Q: The target is the phosphocarrier protein HPr from Eubacteriales: MVRAELTVMNEQGIHLGPANIIANLADKFESQIHFKTEYMDVNAKSIINLISGTFRQGDKILCVCSGPDEKEALEAMRDVLSRSLEGAKL

The starting design is a 64-residue minibinder: MSKEELRRKMEAMAREVAKRKSPSDYALVEFLKNQLLKNFEKGKSSDEIVLERMEEVVDYILNA

Folding the sequences together gives this model.
Amino acid sequence: MVRAELTVMNEQGIHLGPANIIANLADKFESQIHFKTEYMDVNAKSIINLISGTFRQGDKILCVCSGPDEKEALEAMRDVLSRSLEGAKL
Amino acid sequence: MSKEELRRKMEAMAREVAKRKSPSDYALVEFLKNQLLKNFEKGKSSDEIVLERMEEVVDYILNA
């Protein structure tokens, strides 16, 4: 299990478009991937779960990855959350 | 807006999905509605963000 505090950098937060990009990337890994805050725990592989978290630009989340590719999964989440995803393809 | 007004708007959107789309689409929208309302009730999210997230997903599903 690996974890890191990451910051949501997308200008409009994690709405439908960004959530789709994040979930599709997360789904490439065998590891479980969760974004946690004091009040929420969302599955990063689920578009709907990500949207339900109502994450906004500047929000800090604890990314927890657990599984055989957990280090790679964490670095992929660090990279995607650091980007602007409005209208851009990954 | 009031908690009650927000809930009614979101329920109306979910009912449109139930009328026009599959049971699995409806189940997804119901799950989203319930999670968003929970976040609003706990003070984690404003009514504006909650409604925006709900509308975007519902519009996507209805036009898919």

Where do they meet?

A: Binder helices 2 and 3 and their connecting loop cover the target's stretch from I48 to R56, reaching its H15 and L16 as well as Y39 and M40. All structures and outcomes here are computed predictions, not measurements.

Q: How does I to Q at position 49 of the binder fare?

A: It is strongly disfavored by the calculation. The binder's I49, on helix 3, rests against target T54 and R56, and glutamine leaves no reliable model of the complex. A polar amide probably replaces that nonpolar packing poorly. The starting design is kept.

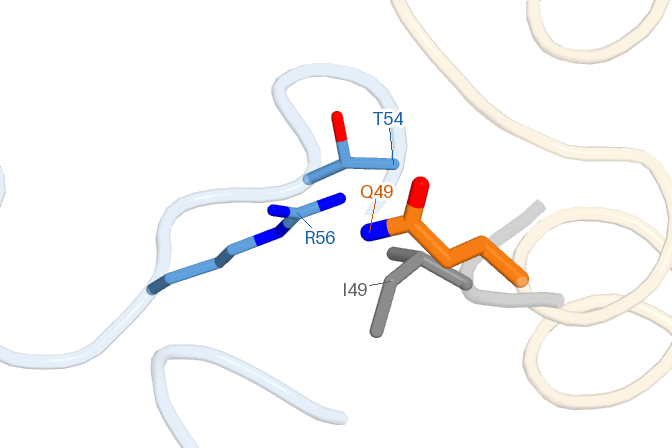
I to Q at position 49, with the old side chain gray, the new one orange, and target T54 and R56 blue. Each close-up shows one of several predicted models, with close polar atoms joined by dashes; the text counts only contacts that most of the models share.

Q: What about V to I at position 57?

A: This mutant underperforms badly in silico and is dropped. Valine on helix 3 touches target I51, while isoleucine also reaches I48 and S52. Other contacts shift: binder Y60 gains target I47 and I48, but binder F31, L32 and I49 lose target I48, I51 and R56, respectively. The extra carbon may nudge the binder into a poorer fit.

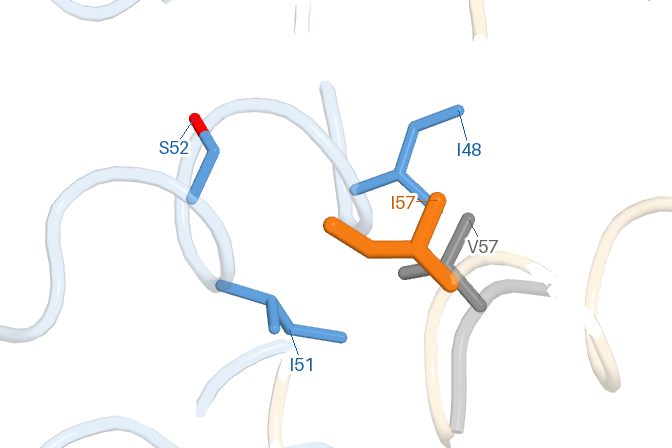
V to I at position 57 beside target I48, I51 and S52, with the old binder overlaid on the new pose.

Q: And E to A at position 56?

A: It is predicted to diminish binding sharply and is not kept. The binder's E56, on helix 3, lies against target H15 and L16, hydrogen bonding to the histidine and the leucine's backbone. Alanine's side chain can form neither bond, which may be why the binder's placement becomes uncertain.

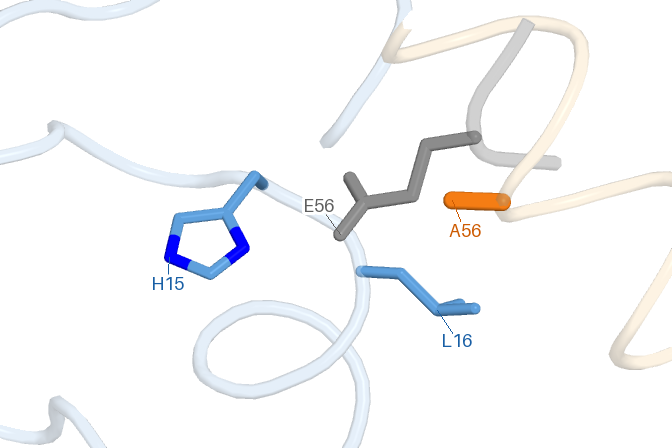
E to A at position 56, with target H15 and L16.

Q: What does E to D at position 16 do?

A: The calculation heavily disfavors it, so glutamate stays. Neither residue at this helix 1 position keeps steady contact with the target. Elsewhere, binder R53 loses its hydrogen bond to the backbone of target F55, but the contacts do not explain how the substitution causes this.

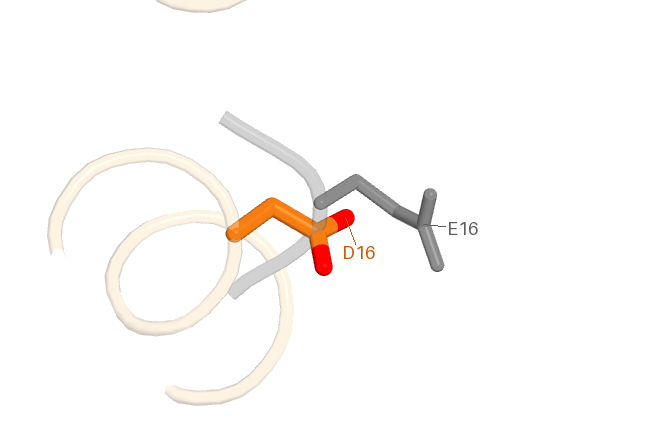
E to D at position 16, with no target residue close enough to draw.

Q: How about L to V at position 32?

A: This substitution is expected to reduce affinity greatly and is set aside. From helix 2, leucine nestles against target I48, I51 and S52. Valine gives no dependable bound arrangement. It is also nonpolar, but shorter and branched nearer the backbone, so it probably fits this patch poorly.

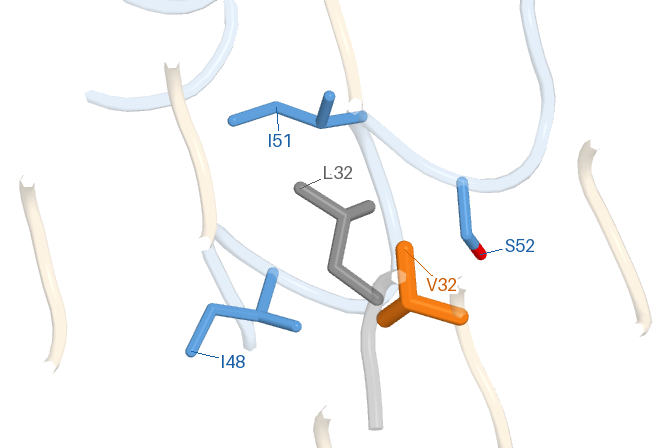
L to V at position 32, with target I48, I51 and S52.

Q: And N to E at position 39?

A: The mutant falls far behind in silico, so asparagine stays. The binder's N39, on helix 2, hydrogen bonds to the backbone of target S52. With glutamate, the complex is poorly defined. A longer side chain that cannot donate a hydrogen bond may be a mismatch for that backbone.

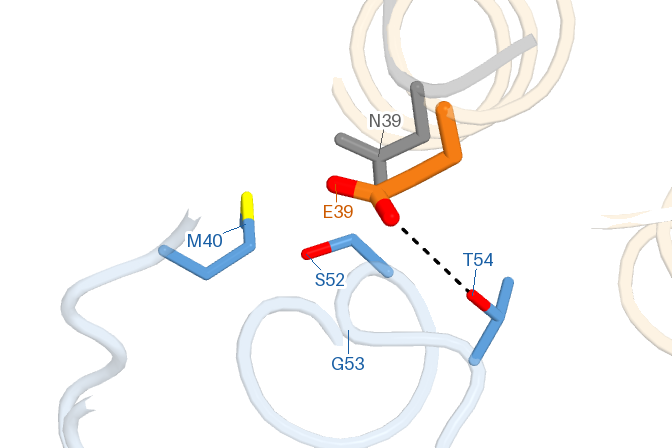
N to E at position 39, with target M40, S52, G53 and T54.

Q: What happens with L to K at position 32?

A: Predicted binding drops steeply, and the mutant is discarded. Leucine's packing against target I48, I51 and S52 gives way to an uncertain placement. Lysine would bring a charge and a flexible chain to a largely nonpolar patch, where burying them is likely costly.

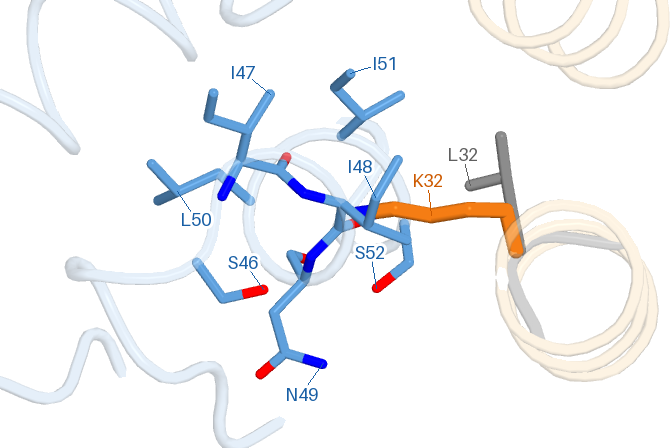
L to K at position 32, overlaid on the earlier pose, with target S46 through S52.

Q: What about R to K at position 53?

A: It is strongly disfavored by the calculation, and arginine remains. From helix 3, the binder's R53 hydrogen bonds to the backbone of target Q12 and F55 while lying against H15 and I51. Lysine keeps the charge yet yields no trustworthy complex, suggesting that arginine's flat, hydrogen-bonding guanidinium group matters.

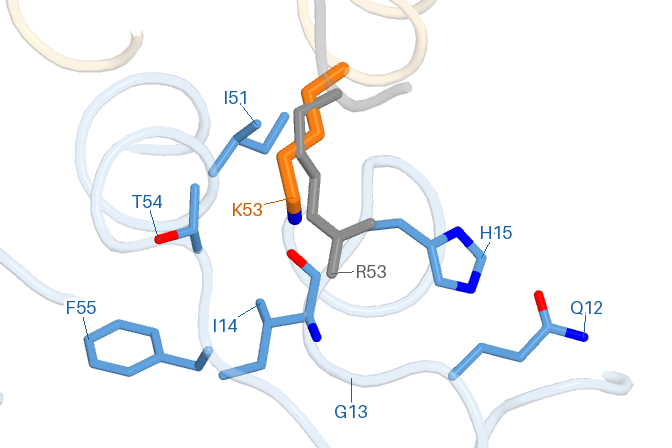
R to K at position 53, with target residues including Q12, H15, I51 and F55.

Q: How does L to F at position 32 compare?

A: It underperforms the best design so far by a wide margin in silico and is dropped. Where leucine meets target I48, I51 and S52, phenylalanine leaves the binding mode unresolved. Taken with valine and lysine, this suggests the patch selects for shape as well as nonpolar character.

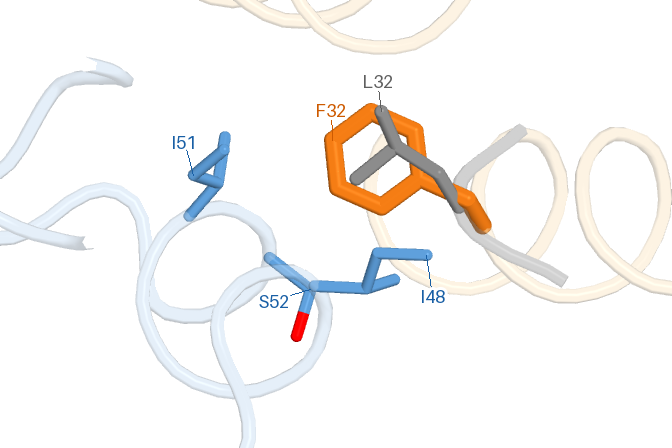
L to F at position 32, with target I48, I51 and S52.

Q: And R to E at position 53?

A: Affinity is expected to fall greatly, so the starting design still stands. Glutamate reverses the charge and cannot donate arginine's hydrogen bonds to the backbone of target Q12 and F55. Their loss plausibly explains why no convincing complex emerges.

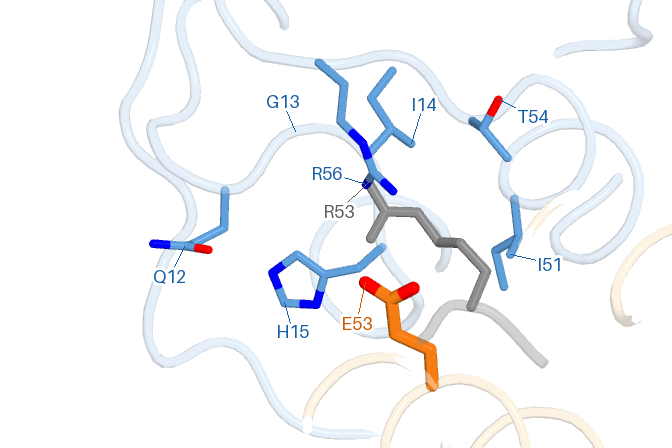
R to E at position 53, with target residues including Q12, H15 and I51.

Q: What about F to E at position 31?

A: This substitution is predicted to boost binding substantially, making the mutant the best design so far. On helix 2, glutamate touches target I48 as phenylalanine does. New hydrogen bonds link binder Q35 to target N49 and S52, and binder S46 to target R56, while binder V57 loses target I51. The aromatic ring seems dispensable, and the gain may come from how the rest of the interface settles.

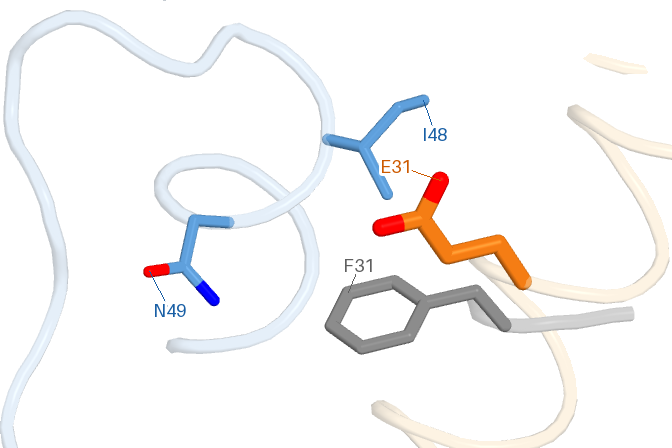
F to E at position 31, with target I48 and N49.

Q: With E31 carried forward, how does E to F at position 56 fare?

A: The calculation disfavors it heavily, so it is not kept. The binder can no longer be placed with confidence. Phenylalanine offers bulk but none of glutamate's hydrogen bonds to target H15 and the L16 backbone, so filling the space appears insufficient.

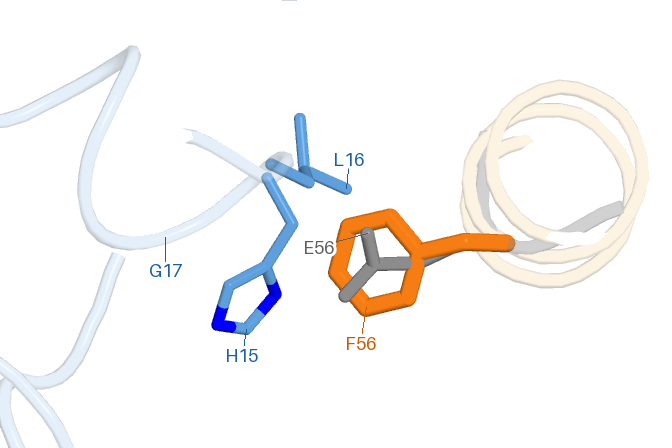
E to F at position 56, overlaid on the earlier pose, with target H15, L16 and G17.

Q: And E to T at position 56?

A: It underperforms severely in silico, and glutamate stays. Threonine can hydrogen bond, but gives no reliable complex. Like alanine and phenylalanine, it lacks a carboxylate on a long arm, which is probably what suits target H15 and the L16 backbone.

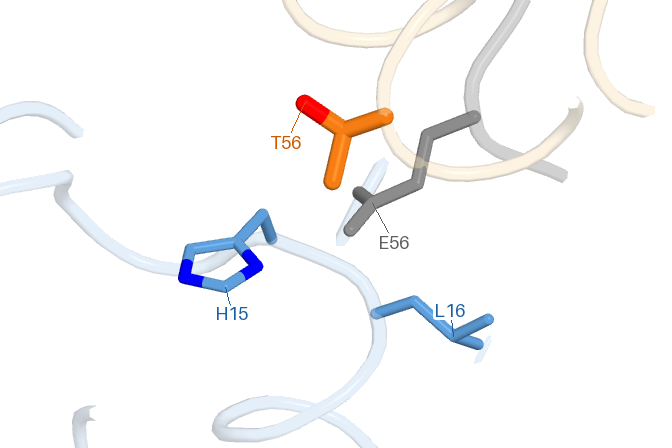
E to T at position 56, with target H15 and L16.

Q: What does R to H at position 53 do?

A: It is predicted to diminish binding greatly and is set aside. In the best design so far, arginine bonds to the backbone of target I14 as well as Q12 and F55. Histidine leaves the placement in doubt, perhaps because its short side chain cannot bridge those loops.

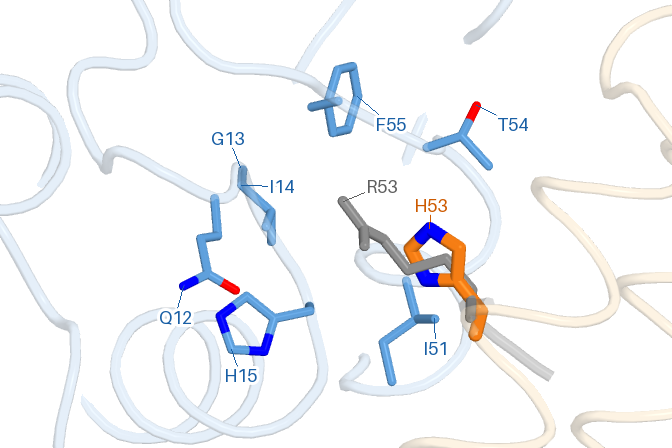
R to H at position 53, with target residues including Q12, I14, H15 and F55.

Q: How about Q to L at position 35?

A: It is favored by the calculation and joins E31 in the best design so far. On helix 2, leucine gives up glutamine's hydrogen bonds to target N49 and S52 but still rests on S52, and binder V57 regains target I51. Those bonds may offer little over bonds to water, whereas leucine supplies nonpolar surface and suits a helix.

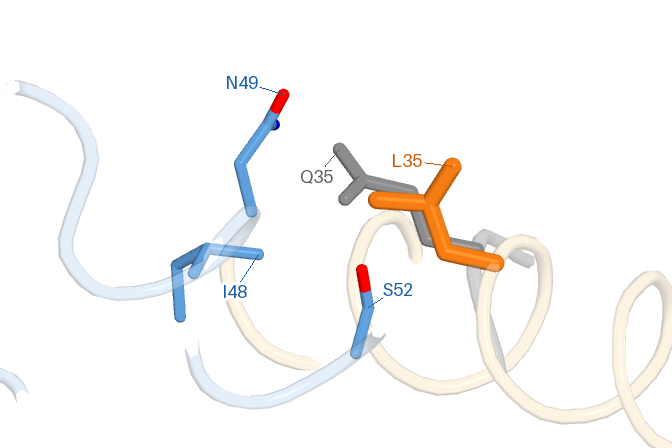
Q to L at position 35, with target I48, N49 and S52.

Q: And N to Q at position 39?

A: This mutant is expected to have much lower affinity and is dropped. Asparagine now sits against target M40 while bonding to the S52 backbone, and glutamine only grazes them. Binder R53 also loses its bond to the backbone of target I14. Since glutamate is similarly long and also disfavored, length looks important here.

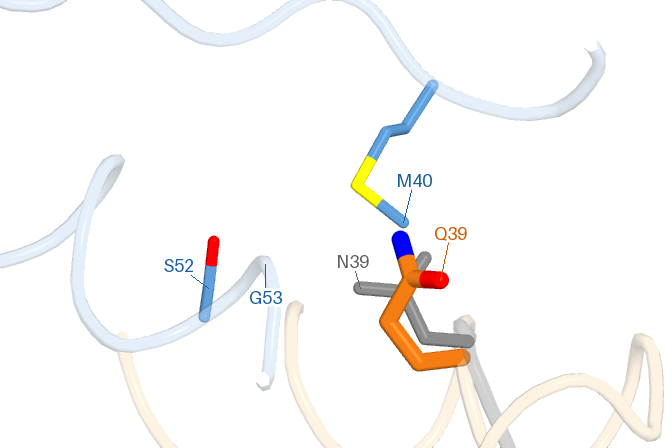
N to Q at position 39, with target M40, S52 and G53.

Q: Which design ranks highest overall?

A: The one with F to E at position 31 and Q to L at position 35, which far outperforms the start in silico and has a confidently modelled interface: MSKEELRRKMEAMAREVAKRKSPSDYALVEELKNLLLKNFEKGKSSDEIVLERMEEVVDYILNA

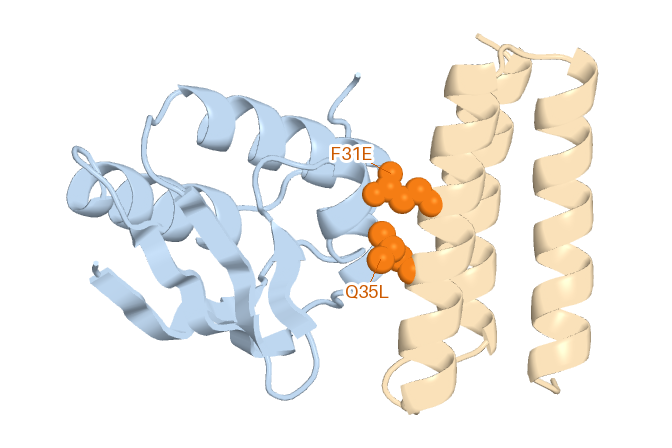
The final complex, with the target pale blue, the binder pale orange, and side chains that differ from the start as orange spheres.

Q: What does this target want from a binder?

A: The predictions favor closely fitted nonpolar side chains: binder L32 against target I48, I51 and S52, binder V57 against target I51, and binder I49 against target T54 and R56. They also favor specific polar groups on the binder: R53 for the target's backbone at Q12, I14 and F55, E56 for its H15 and L16 backbone, and the short amide of N39 for its S52 backbone.

On helix 2, they prefer glutamate to phenylalanine at position 31 and leucine to glutamine at position 35. They argue against charging or reshaping binder L32, making I49 polar, or removing the hydrogen-bonding groups of R53 and E56. Even conservative substitutions, such as lysine at 53, glutamine at 39, isoleucine at 57 and aspartate at 16 outside the interface, carry large predicted costs.